The target was a YlbF family regulator from Roseburia.

Target sequence: MEQMREALDALLAAIRTSEEYKNYQDIKAQIHEKPEVEKRVAEFRKRNYQLQNQKDADLFGEMDKLEREKSKICENSLAAEYLAAELAFCRVIQEINWEFVEKLDFEVGFENEGE

Starting nanobody, numbered sequentially along the chain: EVQLVESGGGLVQAGDSLRLSCTASGRIPRDAYTAWFRQAPGKEREFVSVISRLDGGTDYADSVRGRFSISADSAKNTVYLQMNSLKPEDTAVYYCAVIGLYDRGGGRSLVIEIHWGQGTQVTVSS

Computed backbone of the complex, before any changes:
């Protein structure tokens, strides 16, 4: 456990040096100074969160509406920067998560099962 | 940076079949979805079908279920939409989309990224 904690701390330190992390923290601090903009972004994020419990047909059926809502929110340049920075940092984290899946040999998918 | 090329559209008669193709290039998330949407004149764009890149799972809008079939050829990075028993109301511009769904960790947020193709026209005459 102690060896894994040291490695984890090193990984977190490396993540904190990334451009994506730094930009996300900077934009996050700026949006917190603008409560009106922050509220609109938070409501959009909440709507996206509520969709994750839907069936695929219902989730994807709402995609065009979500894109239109995002476009309206992004007329504010700070909101646009926030959503872009959030996505860029999410990509970094997702890539790391996939390294765990692939390098620790977790099974993914179900198509080979029963063959 | 994701590039999508649709093909296979055209003019057909009611009852005919068509197969649309969507070939993707660039960086595509391992667990992305590829979906087809369509937009008829004067209407909002609507969902048609989706396939998961990760597990091959599929879903369909009720209006096309049983008539349309989505499939993938991962070796060619291509997704197909087989459209059977076409009706005049299927007339639309059909768009391919690659959709990334991201969790920020801890399952508290869904972040959505969509890349759209340019569209291909399907016209079904009666």
């Amino acid at each position: 456990m102690e060896q894994m904690r040291e490695a984890l701390d090193a990984l977190l330190a490396a993540i904190r040096t990334s451009e994506e992390y730094k930009n996300y923290q900077d934009i996050k601090a700026q949006i917190h100074e603008k409560p009106e903009v922050e509220k609109r972004v938070a409501e959009f994020r909440k709507r996206n969160y509520q969709l994750q419990n839907q069936k695929d047909a219902d989730l994807f059926g709402e995609m065009d509406k979500l894109e239109r809502e995002k476009s309206k929110i992004c007329e504010n340049s700070l909101a646009a920067e926030y959503l872009a920075a959030e996505l860029a940092f999410c990509r970094v984290i997702q890539e790391i998560n996939w390294e765990f899946v692939e390098k620790l040999d977790f099974e993914v998918g179900f198509e080979n099962e029963g063959e | 940076e994701v590039q999508l090329v649709e093909s296979g559209g055209g003019l057909v008669q009611a009852g005919d079949s068509l197969r649309l193709s969507c070939t993707a290039s660039g960086r595509i998330p391992r667990d992305a979805y590829t979906a087809w949407f369509r937009q008829a004149p004067g209407k909002e764009r609507e969902f048609v079908s989706v396939i998961s890149r990760l597990d091959g799972g599929t879903d369909y809008a009720d209006s096309v279920r049983g008539r349309f079939s989505i499939s993938a050829d991962s070796a060619k990075n291509t997704v197909y939409l087989q459209m059977n028993s076409l009706k005049p109301e299927d007339t639309a511009v059909y768009y391919c989309a690659v959709i990334g769904l991201y969790d920020r960790g801890g399952g508290r947020s869904l972040v959505i990224e969509i890349h759209w193709g340019q569209g291909t026209q399907v016209t079904v005459s009666s």

All structures and effects on binding were computed predictions, not measurements.

Round 1 made the replacements R30G and I112N in the nanobody. R30, in CDR1, had rested against target W98 and formed a salt bridge with target E102, while I112, in CDR3, had touched target M63. The pair gave a predicted loss. The variant could not be placed reliably on the target, so its contacts were unknown. Removing a charge pair and putting an amide beside a methionine were both plausible costs.

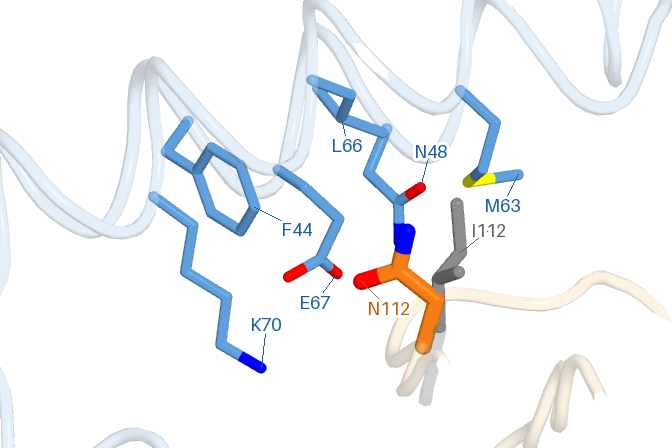
I112N near target M63, L66 and E67, with the old side chain gray, the new one orange and target residues blue. These views use one predicted model apiece and draw its polar contacts as dashes; some don't hold up in repeat predictions, and the text doesn't count them.

Round 2 combined D59E in CDR2 with I114D in CDR3. D59 had touched target D56 and hydrogen-bonded to the backbone of target A57, and I114 had lain against target M63 and E67. This design ranked lower than the starting one, which remained the incumbent. No dependable binding geometry emerged, though an aspartate would probably be ill suited to a spot between a nonpolar side chain and another acid.

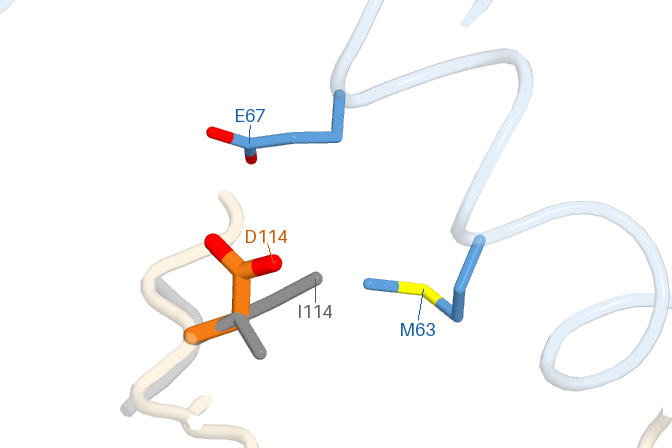
I114D beside target M63 and E67.

Round 3 tried L101M alone, at a CDR3 leucine that had only grazed target L59, M63 and Q94. Predicted binding was essentially unchanged, and the incumbent stayed. The methionine settled against target L59 and F60, and its backbone hydrogen-bonded to target Q94. These closer contacts brought no evident benefit, perhaps because holding a flexible side chain still has a cost of its own.

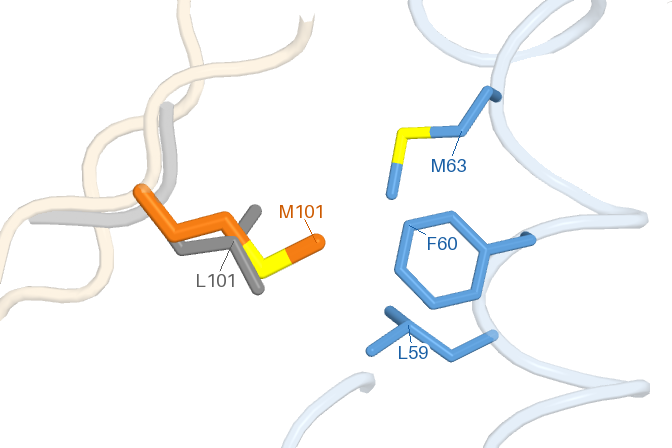
L101M with target L59, F60 and M63.

In round 4, R108P replaced a CDR3 arginine that had made only glancing contact with target Y49. The variant was predicted to bind better and became the incumbent. Proline packed against Y49, and hydrogen bonds appeared from binder D31 to target W98 and from the binder's L101 backbone to target Q94, although contacts elsewhere were lost. The loop may have settled more easily without a long, charged side chain that contributed little.

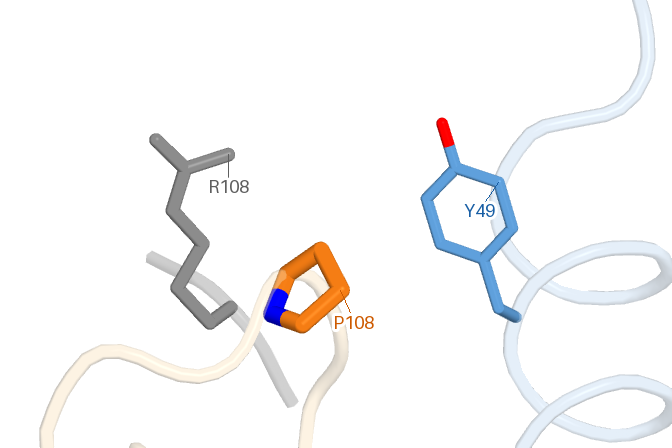
R108P next to target Y49.

Round 5 introduced L101T and V111S in CDR3. L101 had touched target L59 and bonded through its backbone to target Q94, while V111 had sat against target E86 and L87. The predicted loss was large, and the pair was dropped. The complex was too uncertain to show new contacts. Both replacements traded nonpolar bulk for a hydroxyl group, so lost hydrophobic packing was a likely cause, but their shares could not be separated.

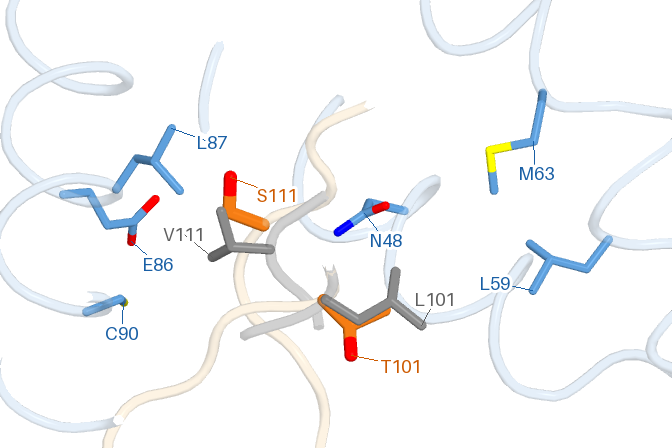
V111S and L101T among target L59, M63, E86 and L87.

Round 6 reversed a CDR3 charge with D103R, where the aspartate had brushed target C90 and Q94. The design ranked about level with the incumbent and was not adopted. Arginine stayed just as marginal to the same residues, and some other contacts disappeared, including a salt bridge from binder R30 to target E95. The side chain at 103 probably mattered little to the interface.

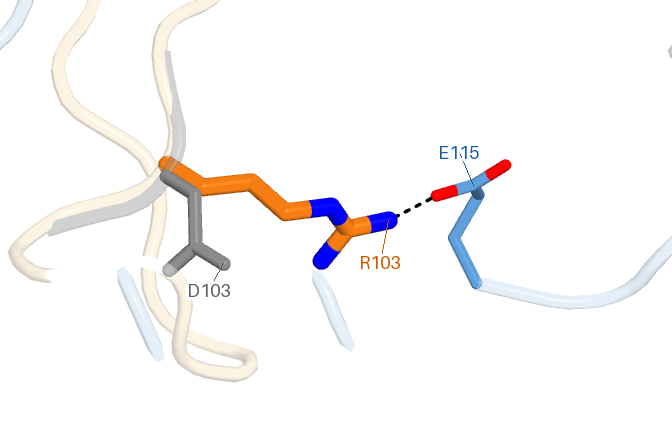
D103R shown with target E115.

Round 7 tested L54K at a CDR2 leucine that had leaned on target W98. The modelled interaction got weaker, so leucine was retained. Lysine touched target V108 instead, and binder D31 also lost its packing and hydrogen bond with W98. This single replacement suggested that the broad tryptophan ring was better served by a nonpolar neighbour than by a charged one.

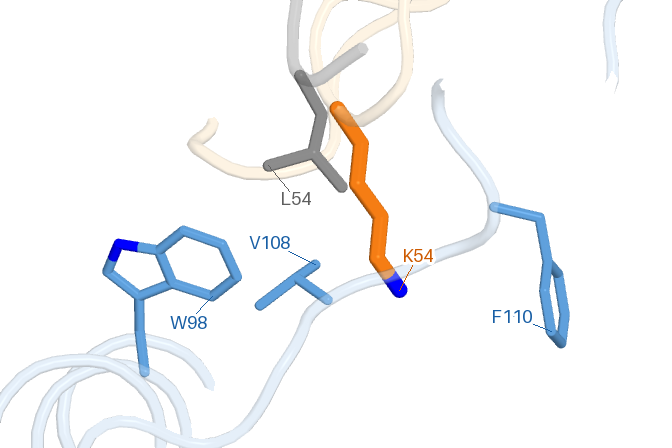
L54K near target W98, V108 and F110.

Round 8 paired D31E in CDR1 with R104T in CDR3. D31 had hydrogen-bonded to target Q94 and W98. R104 had formed a salt bridge with target E86 and touched target C90 and R45, despite sharing the latter's charge. Together the replacements were predicted to impair binding and were discarded. E31 only skimmed its former partners, and T104 hardly reached target C90 and I93. One side chain may have been too long for the old hydrogen bonds, while the other lacked the reach and charge for the salt bridge.

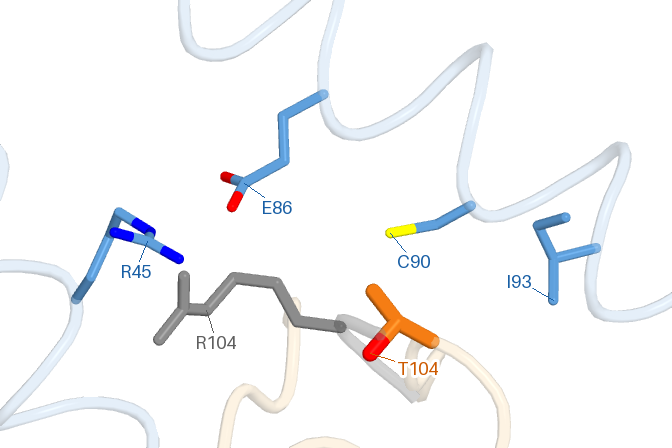
R104T with target R45, E86, C90 and I93.

Round 9 brought L54M together with E113W. L54 had contacted target W98, while E113, in CDR3, had touched target L87 and paired with the charge of target R91. The result ranked below the incumbent. Methionine reached target W98 and V108, and tryptophan kept the L87 contact without the salt bridge. Hydrogen bonds from binder D31 to target W98 and binder L101 to target Q94 also vanished, so the new side chains may have shifted the neighbouring loops.

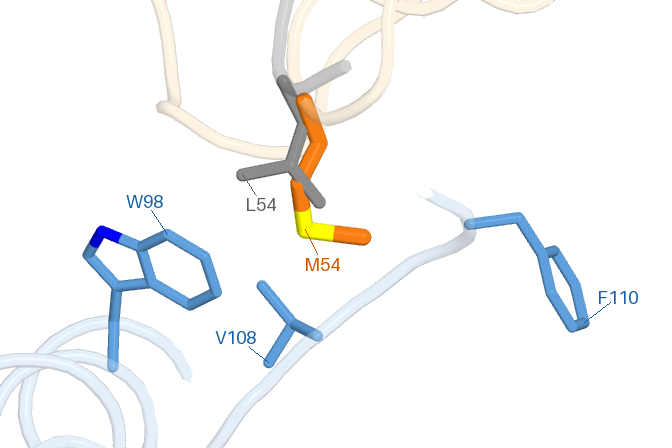
L54M beside target W98, V108 and F110.

In round 10 the replacements were Y33D and I112L. Y33, in CDR1, had packed against target F60, and I112 against target M63. The variant was predicted to bind far worse and was set aside. With no trustworthy placement to inspect, the cause remained open. An acid would be a poor substitute for an aromatic ring beside phenylalanine, and the different branching of leucine might also have mattered.

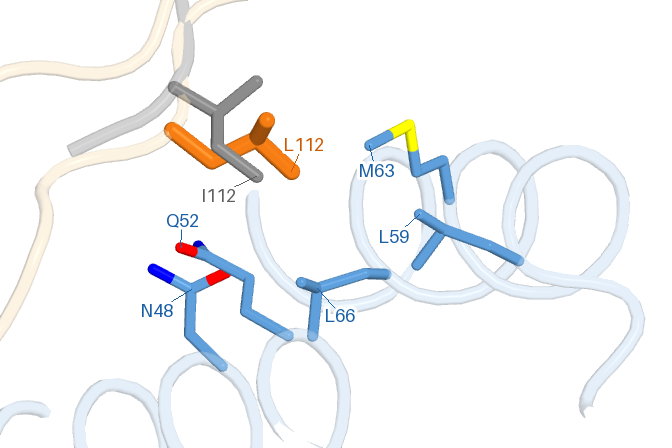
I112L among target Q52, L59, M63 and L66.

Round 11 placed adjacent glycines in CDR3 through P108G and S109G. Both old residues had rested on target Y49. This produced a predicted gain and a new incumbent. G108 only brushed target R45 and Y49, and binder G109 target Y49 and Q52, but binder L110 now packed against Q52. Close contact with Y49 thus appeared dispensable. Glycine allows backbone angles that other residues resist, which may have let the loop seat L110 better.

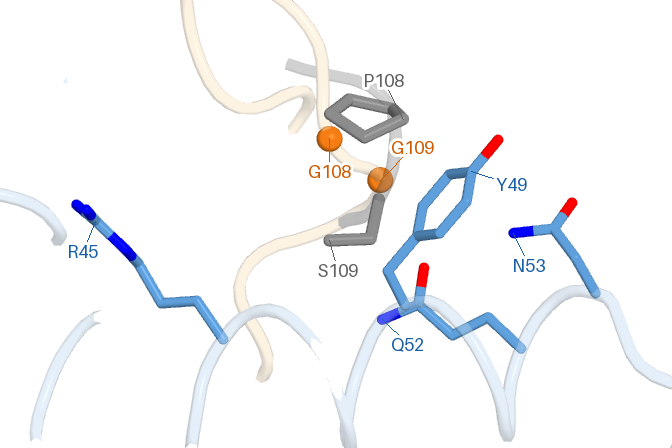
S109G and P108G near target R45, Y49, Q52 and N53.

Round 12 combined R53W with E113D. R53, in CDR2, had made no consistent contact with the target, whereas E113 had touched target L87 and formed a salt bridge with target R91. The modelled interaction got stronger, and both replacements were carried forward. W53 likewise found no steady partner, and D113 kept L87 but lost the salt bridge. Elsewhere, binder F47 met target G61, and the backbone of binder D103 hydrogen-bonded to target Q94. Contacts at the replaced positions did not explain the gain, which may have been indirect.

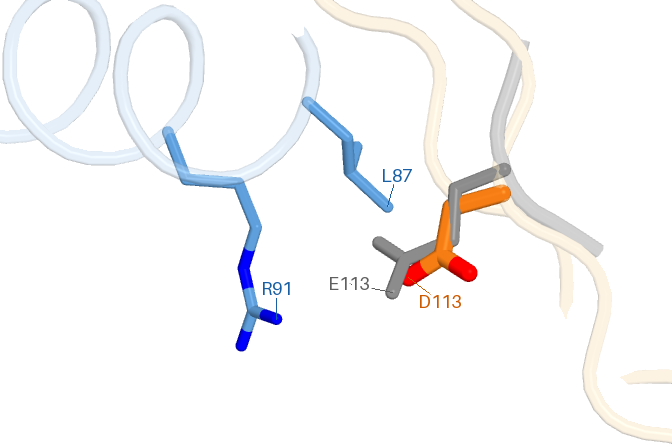
E113D with target L87 and R91.

Round 13 tried L54A with Y102M. L54 had lain against target W98 and V108, and Y102, in CDR3, had spanned target L87, C90, R91 and Q94. A predicted loss followed, leaving the incumbent in place. Alanine merely grazed target G109 and F110, while methionine kept the tyrosine's contacts apart from L87. Binder I99 and L101 lost contacts too. Reduced coverage of either target patch could have accounted for the result.

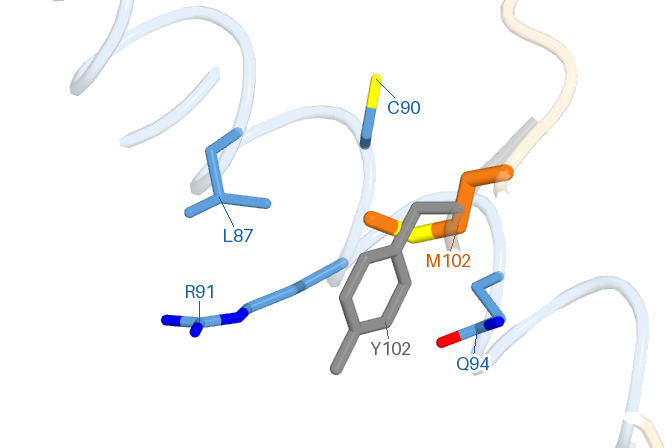
Y102M beside target L87, C90, R91 and Q94.

Round 14 applied L101M to the current incumbent, in which the leucine had touched target L59 and made a backbone hydrogen bond to target Q94. The ranking hardly moved, and leucine stayed. Methionine preserved both interactions and added target F60. As in round 3, the position seemed to accept either nonpolar side chain without rewarding the extra reach.

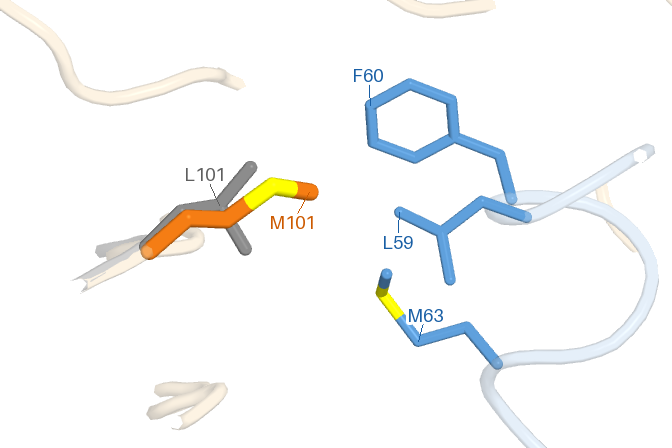
L101M near target L59, F60 and M63.

Round 15 exchanged tyrosines for aliphatic residues through Y33I and Y102L. Y33 had contacted target F60, and Y102 had lain along target L87, C90, R91 and Q94. The design ranked far lower and was not kept. Both new residues retained those partners, yet binder D31 lost its hydrogen bonds to target Q94 and W98, and binder F37 left target M63. One or both rings may have provided a shape that held the wider interface in register, which touching the same residues would not guarantee.

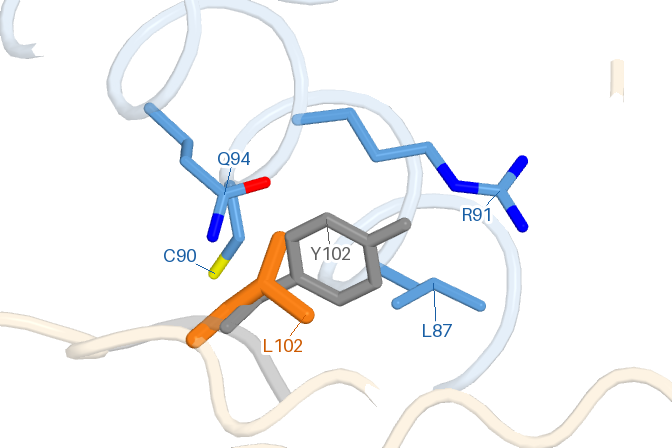
Y102L with target L87, C90, R91 and Q94.

Round 16 joined Y33V to I112L, at positions that had packed against target F60 and M63, respectively. The pair was predicted to impair binding severely, and the incumbent stood. Valine still touched F60, but leucine made only faint contact with M63 and its surroundings. The salt bridge from binder E44 to target R68 was among the other interactions lost. A poorer fit around F60 and M63 was a reasonable inference, consistent with round 10, although neither round isolated a position.

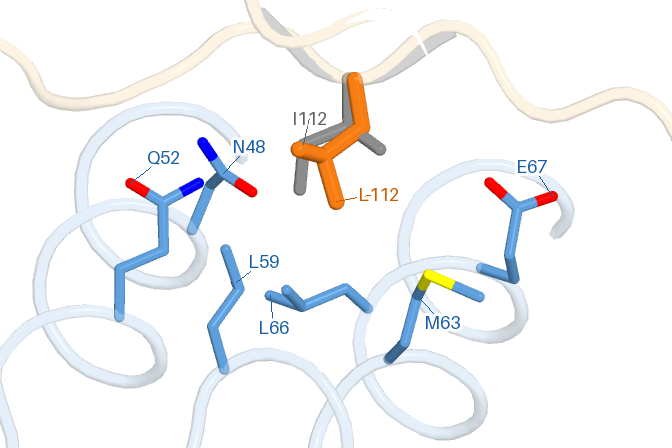
I112L near target Q52, L59, M63 and E67.

Round 17 made the CDR3 replacements L101I and R104L. L101 had touched target L59 and bonded through its backbone to target Q94, while R104 had lain against target R45 and formed a salt bridge with target E86. The modelled interaction got much weaker, and neither replacement was kept. Isoleucine moved onto target F60 and M63, and leucine onto target C90. The salt bridge disappeared, as did backbone hydrogen bonds from binder L101, D103 and L110. The new nonpolar contacts apparently could not make up for those polar ones.

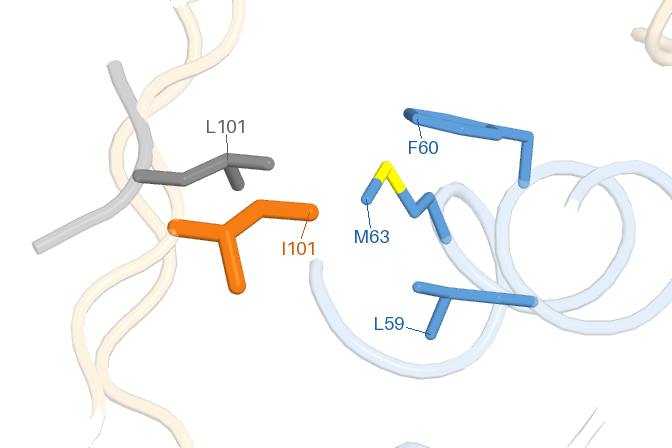
L101I beside target L59, F60 and M63.

The best design overall was the incumbent from round 12, carrying R53W, R108G, S109G and E113D. It ranked far higher than the starting nanobody, and its interface was predicted with moderate confidence.

Final sequence: EVQLVESGGGLVQAGDSLRLSCTASGRIPRDAYTAWFRQAPGKEREFVSVISWLDGGTDYADSVRGRFSISADSAKNTVYLQMNSLKPEDTAVYYCAVIGLYDRGGGGGLVIDIHWGQGTQVTVSS

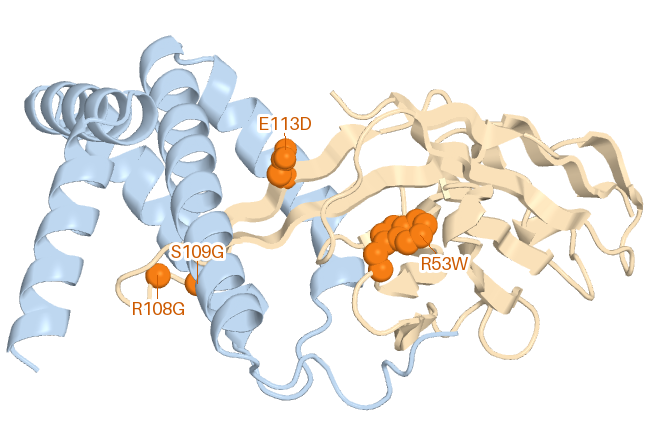
The whole final complex, with the target pale blue, the binder pale orange and side chains that differ from the start as orange spheres.

Against this target, the predictions favored nonpolar cover for target L59, F60 and M63, supplied by binder Y33, F37, F47, V50, I99, L101, I112 and I114. Along the target helix from E86 to Q94, they favored keeping the binder's aromatic Y102, nonpolar V111 and positively charged R104. Near target W98, the preferred binder residues were leucine at 54, a short hydrogen-bonding aspartate at 31, and an arginine at 30 paired with target E102. Binder framework residues E44 and R45 added salt bridges to target R68 and D64. Most of these preferences rested on paired replacements or on contacts alone.

The predicted gains came from changes around those anchors: proline at binder position 108, then glycines at 108 and 109, and then W53 together with D113. Methionine at 101 and arginine at 103 made little difference. The predictions disfavored lysine at 54, along with combinations that removed the rings at 33 or 102, made nonpolar CDR3 contacts polar, or gave up the arginine at 104.